The site on this target, a DICT domain-containing protein from Actinomycetota, poses a problem of mixed chemistry. Nonpolar side chains on helices and strands lie close to acidic loop residues and arginines. A binder has to cover the greasy patches without leaving the neighboring charges cut off from both water and a partner.

Target sequence: MRQASKSLLLEVSRHLERQAMSSTSSAVVLATFQNPRHLTPATVDRYSSLAAQAAFVGALGADMPAEPATGVRGATLEQGDPVLGEWDVAVIGPHFAGALVSRDLGDDGPDHDRRFSYVLTHDRTLAVQVACALMARV

The starting binder is a nanobody (VHH): EVQLVESGGGQVETGGSLRLSCQASGSISNFYSVAWFRQRPGKEREFVATIRINLNSETYGSSVKGRFTISRDNAKSTVYLQMNSLKPEDTAVYYCYAEKGAKRSWGQGTQVTVSS

Computed backbone of the complex, before any changes:
């Protein structure tokens, strides 16, 4: 299992999101958030923009509102769900597939230097598995 | 229908080790994940560990991180939980859980008792 800083994974997640913005309106975007406080106004704006371009945008997390951003389908993860507390992003489109699956290691370092264990894949079969698992929770 | 059978539970002293097994009724190679949960006396069921079969991704609950290791053997359709440095608070019924497509399946549980 690889490890990376939060700052690197932010760039990775934004790279995945940008693929949905640059494709046709047939992309599916699914993301999990560790908790509701990560839905900052900037994130809400970014996800509303994704929803305007993609065929579907889902956001999952603890205490997730039904529509956390305009056009975004929210889904609450139940206590005890193994996905709860993860930072996952799956993007599936006609010409691109990718997924990030990550979890905070719980260190006390500065926020941008906090470390995560992660898997990143561009294998369509694996990315679709991630997307299907997240969609089953929506 | 996926059937899951846990085994390997028992009684052990503080500091000891146990290995739990979860055997699936069919191949696990197309499962998304297999996980362990536990229910301590008087408590809600809580997450212990998960393995994502094809991503080779393992995650752990904070109370067991560093002491427990999840692993699998695809040829035997089995997932293991190696539990080291056991504490009395690890006493619980341990349940296997699996995701295959949209299906979510639970085992019947196996008791682990850690004595002082």
């Amino acid at each position: 299992m690889r490890q990376a800083s939060k700052s690197l994974l932010l760039e990775v997640s934004r790279h995945l999101e940008r693929q949905a913005m640059s494709s046709t309106s047939s992309a599916v975007v699914l993301a999990t958030f560790q908790n509701p406080r990560h839905l900052t106004p900037a994130t809400v704006d970014r996800y509303s923009s994704l929803a305007a371009q993609a065929a579907f945008v889902g956001a999952l997390g603890a205490d997730m509102p039904a529509e956390p951003a305009t056009g975004v389908r929210g889904a609450t993860l139940e206590q005890g769900d193994p996905v709860l507390g993860e930072w996952d992003v799956a993007v599936i489109g006609p010409h691109f597939a990718g997924a990030l699956v990550s979890r905070d290691l719980g260190d006390d370092g500065p926020d941008h230097d906090r470390r995560f264990s992660y898997v990143l894949t561009h294998d369509r079969t694996l990315a679709v598995q991630v997307a299907c698992a997240l969609m089953a929770r929506v | 229908e996926v059937q899951l059978v846990e085994s390997g539970g028992g009684q052990v002293e503080t500091g000891g080790s146990l290995r739990l097994s979860c055997q699936a009724s069919g191949s696990i190679s197309n499962f998304y994940s297999v996980a362990w949960f536990r229910q301590r006396p008087g408590k809600e069921r809580e997450f212990v560990a998960t393995i994502r079969i094809n991503l080779n991704s393992e995650t752990y609950g904070s109370s067991v991180k560093g002491r427990f290791t999840i692993s699998r053997d695809n040829a035997k359709s089995t997932v293991y939980l190696q539990m080291n440095s056991l504490k009395p608070e690890d006493t619980a019924v341990y349940y296997c859980y699996a995701e295959k497509g949209a299906k979510r399946s639970w085992g019947q549980g196996t008791q682990v008792t850690v004595s002082s």

Residues are numbered sequentially along each chain, not by an antibody scheme. All structures and binding changes here are computed predictions, not observations.

At the start, the nanobody's framework residues F37 and F47, together with T50 and Y97, gather around target P82. Binder Y32 and L55 lie against a target helix, while R52 and E99 form salt bridges with target E86 and R137, respectively. Each trial mutates the running best, which is initially this design.

## Trial 1: T50→P + Y97→F

If the binder is given T50→P + Y97→F, it will likely bind the target far worse. T50 in CDR2 and Y97 in CDR3 both rest on target P82, but the variant has no reliable bound pose. Proline removes a backbone hydrogen-bond donor and phenylalanine removes a hydroxyl; either could be responsible.

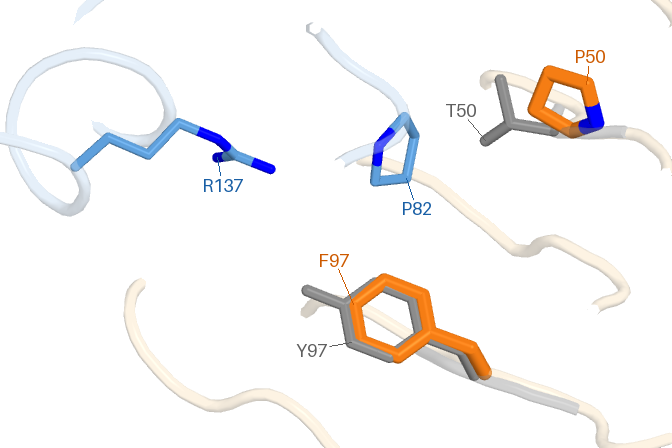
T50→P + Y97→F near target P82 and R137, with old side chains in gray, new ones in orange and target residues in blue. Only one of the repeated predictions is pictured each time, with dashes for its possible hydrogen bonds; the text goes by what most predictions agree on, which may be fewer bonds.

## Trial 2: L55→G

Predicted status of L55→G: affinity greatly diminished versus the running best. In CDR2, L55 lies against target L126, whereas glycine keeps no lasting contact. The pose shifts, bringing binder N56 onto target V119 and taking Y32 off target Q129. The leucine probably acts as a hydrophobic anchor, although glycine may also loosen the loop.

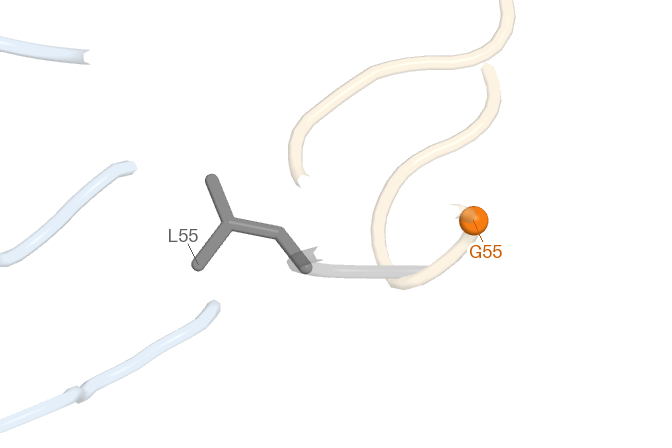
L55→G, with the old binder laid onto the new pose and no target residue close enough to draw.

## Trial 3: N54→T

Summary for N54→T: a predicted setback. This CDR2 asparagine only grazes target L126 and Q129, while threonine sits against Q129 and hydrogen bonds to it. The contacts do not explain the loss, a reminder that a new hydrogen bond need not be a net gain.

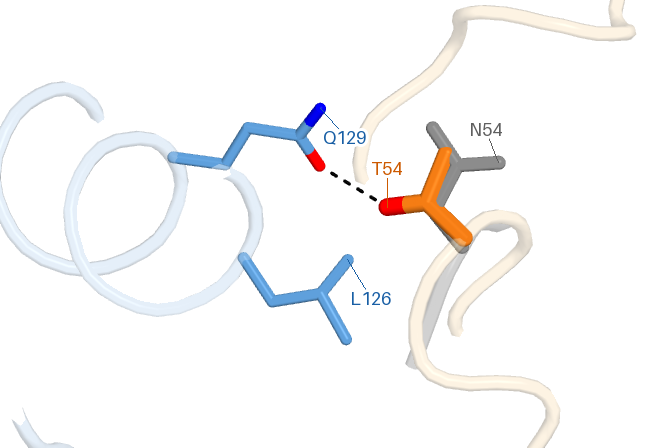
N54→T beside target L126 and Q129.

## Trial 4: Y32→F

Should the binder carry Y32→F, its affinity for the target is expected to fall. Both rings at this CDR1 position cover target Q129, V130 and A133, and the variant even adds contacts from N54 to target L126 and from L55 to target V101. The tyrosine hydroxyl seems to matter, though the contacts do not show why.

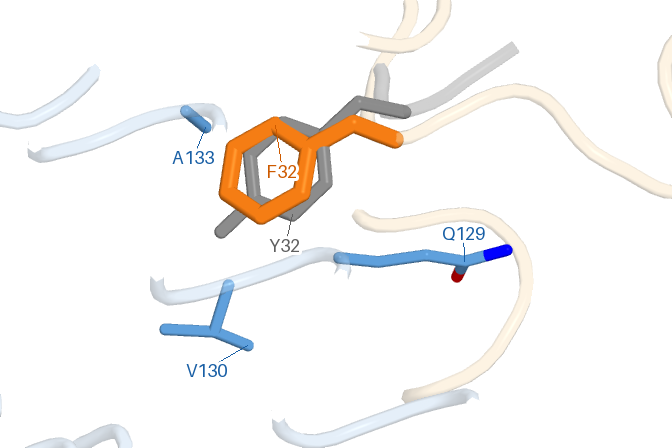
Y32→F with target Q129, V130 and A133.

## Trial 5: E58→A

The E58→A variant is modelled to be about as good a binder as the running best. Glutamate and alanine at this CDR2 position both merely brush target M1, so the charge appears to contribute little here. The starting design remains the running best.

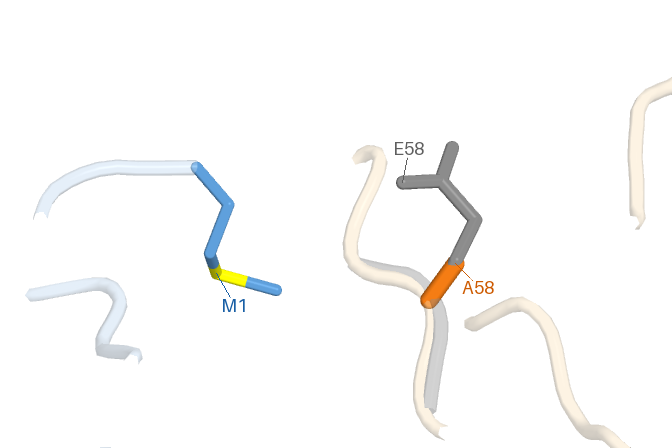
E58→A near target M1.

## Trial 6: F31→L + A102→V

According to the structural model, F31→L + A102→V increases binding to the target. Position 31 in CDR1 has no stable target contact before or after. In CDR3, valine reaches target A136, which alanine did not. That small nonpolar contact is a plausible cause, but the two mutations are not tested separately. Both carry forward in the new running best.

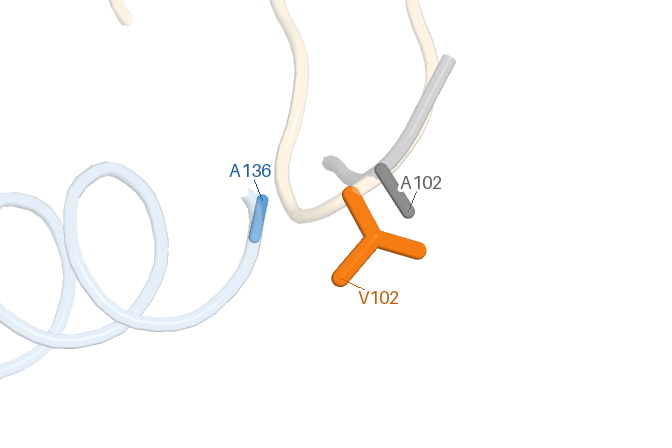
A102→V beside target A136.

## Trial 7: S29→L

Given S29→L, the binder will likely bind the target no differently. Neither residue at this CDR1 position holds a contact with the target, so the added hydrophobic surface presumably has nothing to cover. Serine stays.

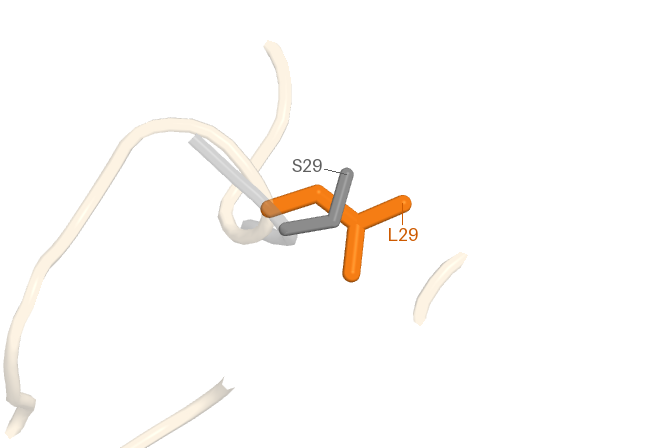
S29→L, with no target residue close enough to draw.

## Trial 8: R52→L

Predicted status of R52→L: affinity roughly retained from the running best. In CDR2, R52 pairs with target E86 and leans on V101. Leucine gives up the salt bridge and only skims V101, and binder T50 loses contact with target P82. The arginine's ion pair may be worth little more than the cost of stripping water from its charges. The mutation is not kept.

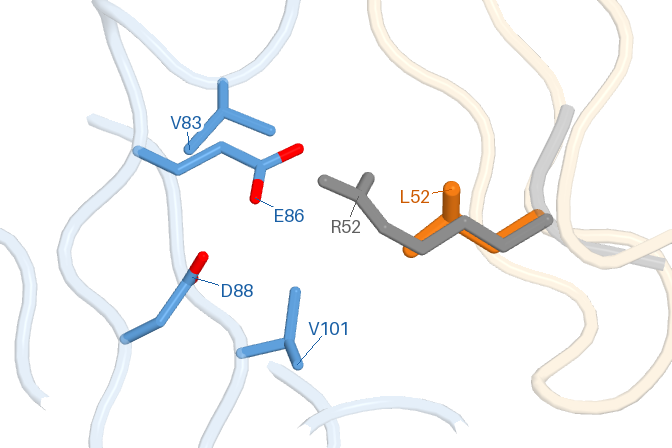
R52→L among target V83, E86, D88 and V101.

## Trial 9: Y32→P + R104→Y

Summary for Y32→P + R104→Y: a large predicted setback. Y32 covered target Q129, V130 and A133, and R104 in CDR3 sat near the like charge of target R137. No dependable pose emerges for the variant. Losing the ring at 32 is a reasonable suspect, given that position's sensitivity in trial 4, but the tyrosine at 104 cannot be excluded.

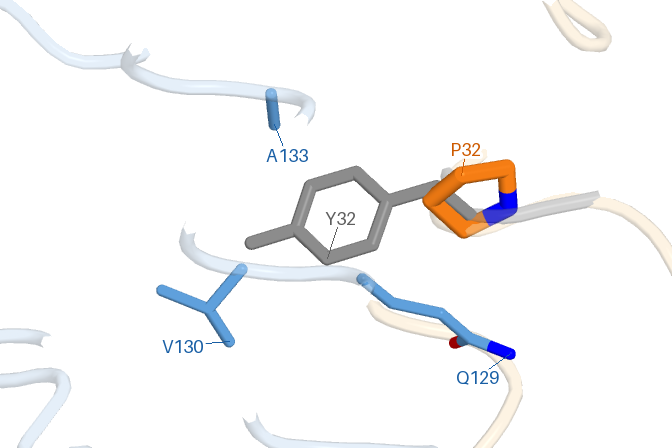
Y32→P, with the variant laid onto the earlier design's pose beside target Q129, V130 and A133.

## Trial 10: T50→R + S57→R

Should the binder carry T50→R + S57→R, its computed affinity will fall sharply. In CDR2, T50 rested on target P82 and S57 just reached target V119; the variant cannot be placed with confidence. Two long, positive side chains may crowd these nonpolar spots or be repelled by target R103, but their separate effects are unknown.

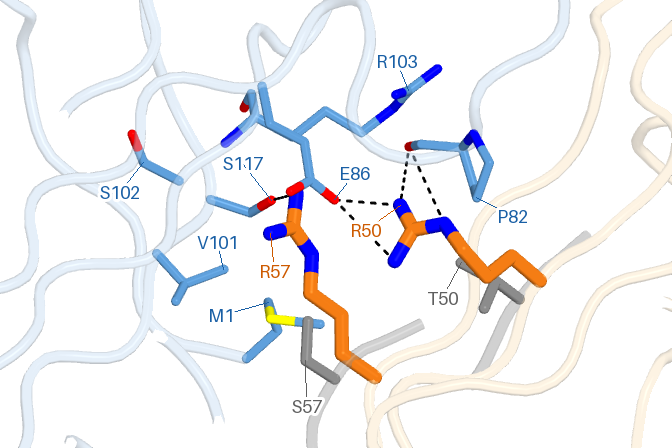
T50→R + S57→R with target residues including P82, E86, V101 and R103.

## Trial 11: Y32→W + L55→V

The Y32→W + L55→V variant is predicted to be a far worse binder than the running best. Y32 lay along target Q129, V130 and A133, and L55 touched target V119 and L126. The variant's pose is too uncertain to assign contacts. Tryptophan may be too bulky against the helix, valine may be too short to replace leucine, or both.

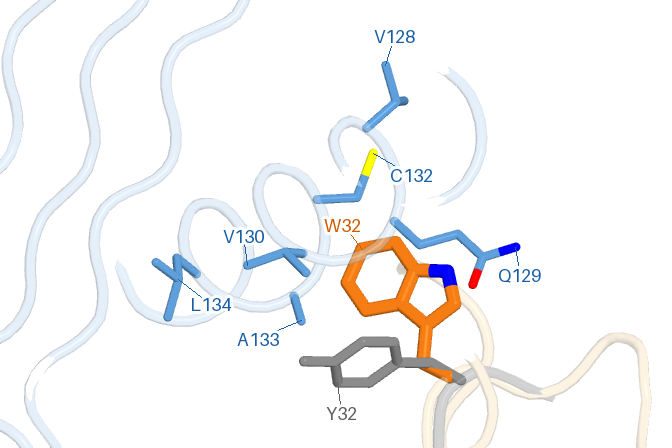
Y32→W, with the variant laid onto the earlier design's pose beside target residues including Q129, V130 and A133.

## Trial 12: R52→K

In the structural model, R52→K increases binding to the target. Lysine preserves both the salt bridge to target E86 and the contact with V101. Nearby, binder N54 settles against target L126, and L55 against V101. Since leucine at 52 was neutral, charge alone is an unlikely explanation; the slimmer lysine may keep the ion pair while letting CDR2 fit more closely. K52 joins the running best.

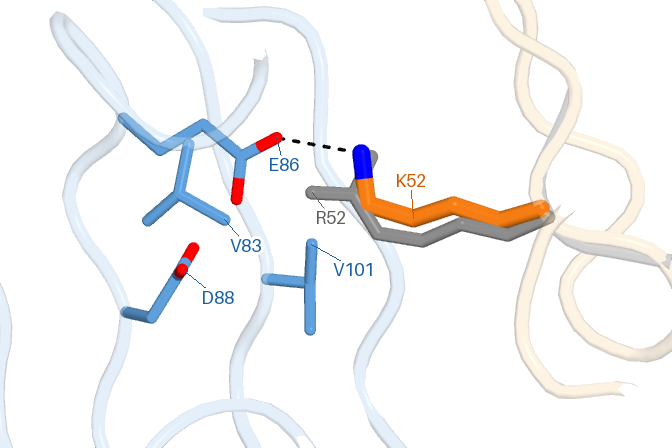
R52→K among target V83, E86, D88 and V101.

## Trial 13: S57→F

If the binder is given S57→F, it will likely bind the target better. Serine touches only target M1, while phenylalanine also spreads over V101, S102, S117, Y118 and V119 on the target's strands. The ring probably buries surface that serine left uncovered.

The framework gains contacts too: F37 with target G80, F47 with R103, and K65 with L105. Binder N54 loses its contact with L126. This variant becomes the running best.

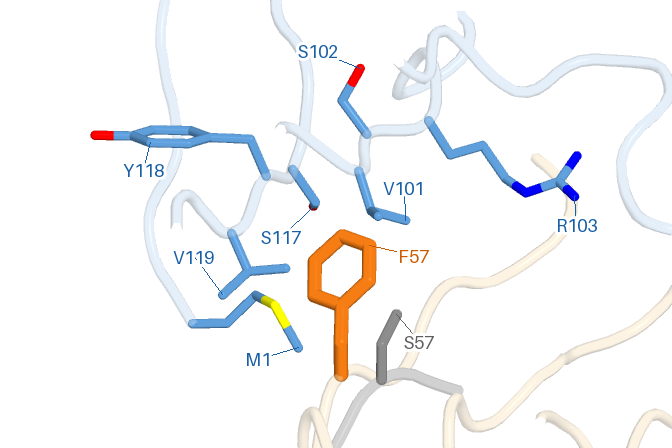
S57→F with target M1, V101, S102, R103, S117, Y118 and V119.

## Trial 14: N54→S + R104→L

Predicted status of N54→S + R104→L: affinity essentially retained. By now N54 both hydrogen bonds to target Q129 and rests against it; serine keeps only the bond. Leucine at 104 loses the arginine's salt bridge with target D81 and its contact with R137, but escapes that residue's like charge. Binder E99 also no longer sits close to the similarly negative D81. Lost attraction and relieved repulsion may cancel. Neither mutation is kept.

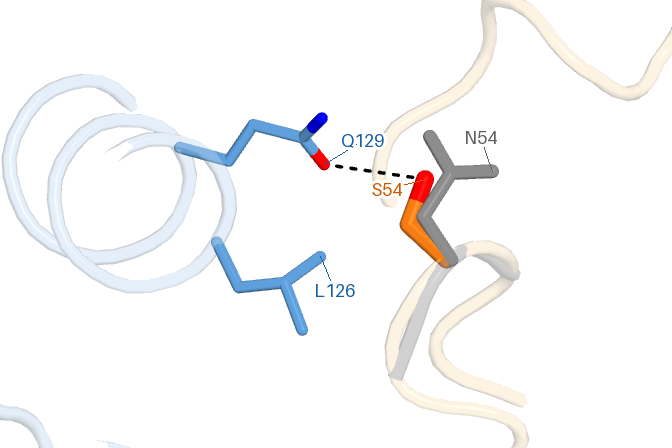
N54→S beside target L126 and Q129.

## Trial 15: K52→A + F57→H

Summary for K52→A + F57→H: a large setback in predicted binding. Alanine loses the lysine's contacts with target E86 and V101. The smaller, more polar histidine retains only V101 and V119 from the phenylalanine's footprint.

Elsewhere, binder F47 leaves target R103, R104 loses its salt bridge to target D81, and K65 trades packing on target L105 for a hydrogen bond to its backbone. Thinner coverage of the strands is a likely cause, though the blame cannot be divided between the mutations.

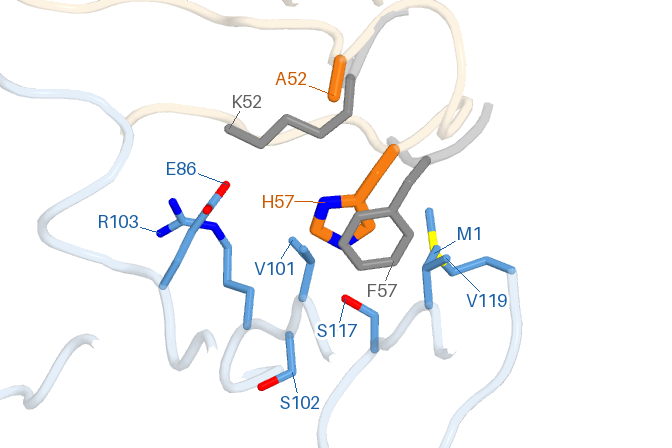
K52→A + F57→H with target residues including E86, V101 and V119.

## Trial 16: F57→Y

Should the binder carry F57→Y, its affinity is expected to hold steady. Tyrosine covers the same strand residues but loses target M1. It adds hydrogen bonds to the backbones of target R103 and S117 and to the S117 side chain. These may simply repay the cost of taking a hydroxyl out of water. F57 stays.

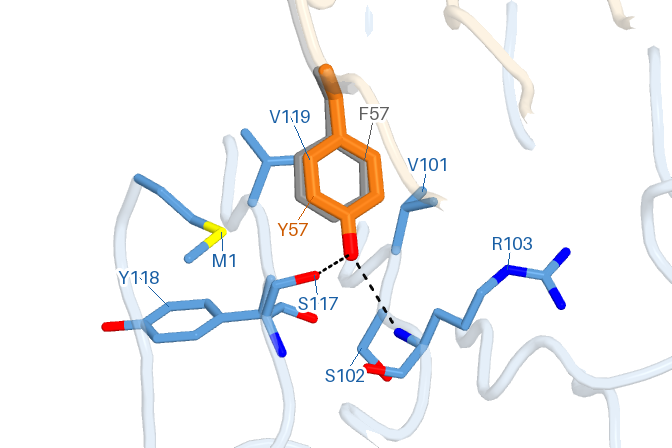
F57→Y with target M1, V101, S102, R103, S117, Y118 and V119.

## Trial 17: N54→T

The N54→T variant is modelled to bind about as well as the running best. Asparagine and threonine each rest on target Q129 and hydrogen bond to it, so little changes, and N54 stays. The same mutation was unfavorable in trial 3, which suggests that its effect depends on the surrounding design.

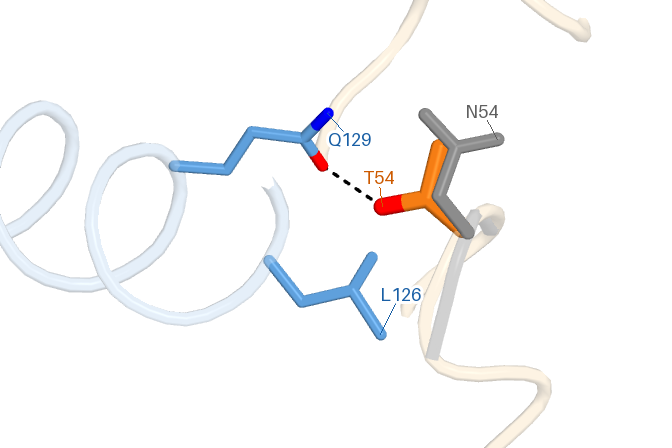
N54→T next to target L126 and Q129.

## Trial 18: E58→F

According to the structural model, E58→F decreases binding to the target. Both side chains lie against target M1, so the ring finds no new partner, and binder K65 loses its contact with target L105. As alanine was tolerated earlier, the added bulk is a likelier cause than the missing charge. The mutation is dropped.

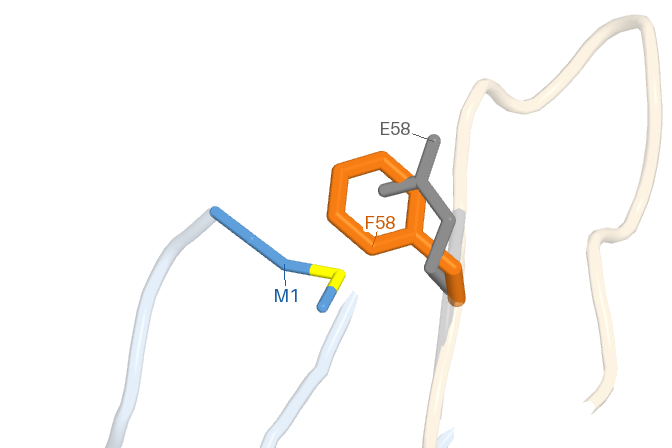
E58→F near target M1.

## The resulting design

The overall best is the design from trial 13, carrying F31→L + R52→K + S57→F + A102→V. It is predicted to bind far better than the starting nanobody, and its interface is modelled with confidence.

Final sequence: EVQLVESGGGQVETGGSLRLSCQASGSISNLYSVAWFRQRPGKEREFVATIKINLNFETYGSSVKGRFTISRDNAKSTVYLQMNSLKPEDTAVYYCYAEKGVKRSWGQGTQVTVSS

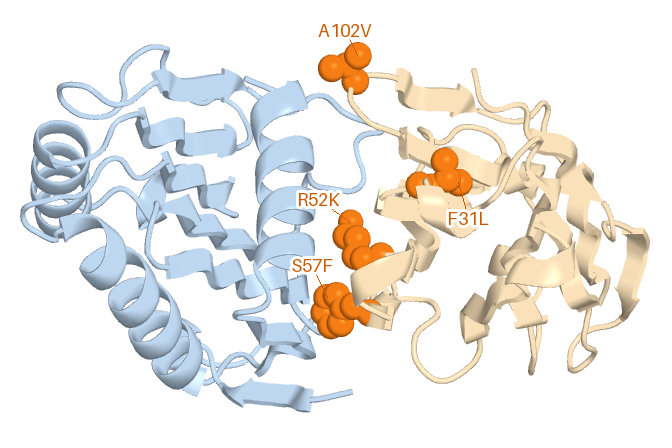
The whole final complex, with the target in pale blue, the binder in pale orange and side chains that differ from the start as orange spheres.

## What this target wants

The predictions favor a binder that covers three patches. On the target's strands, around V101, S117 and V119, they favor phenylalanine or tyrosine at binder position 57. Along the helix, they favor tyrosine at 32 against Q129, V130 and A133, and leucine at 55 against L126. Valine at 102 reaches target A136, though its benefit is seen only together with L31. The third patch, the target's G80 and P82 loop, is held by binder A35, F37, F47, Y97 and W106, none of which is tested alone.

Among the polar positions, lysine is preferred to arginine at 52, opposite target E86. Binder E99 pairs with target R137, but its contribution is untested. In the improved design, position 54 accepts small hydrogen-bonding residues facing Q129, and R104 appears replaceable, at least alongside S54.

The predictions argue against removing the hydroxyl at 32, cutting 55 back to glycine or putting a bulky ring at 58. Proline or arginine at 50, proline or tryptophan at 32, and arginine or histidine at 57 also call for caution, although each fares badly only as part of a pair. Extra hydrogen bonds do not by themselves raise predicted affinity here; the gains all come with added packing against nonpolar parts of the target.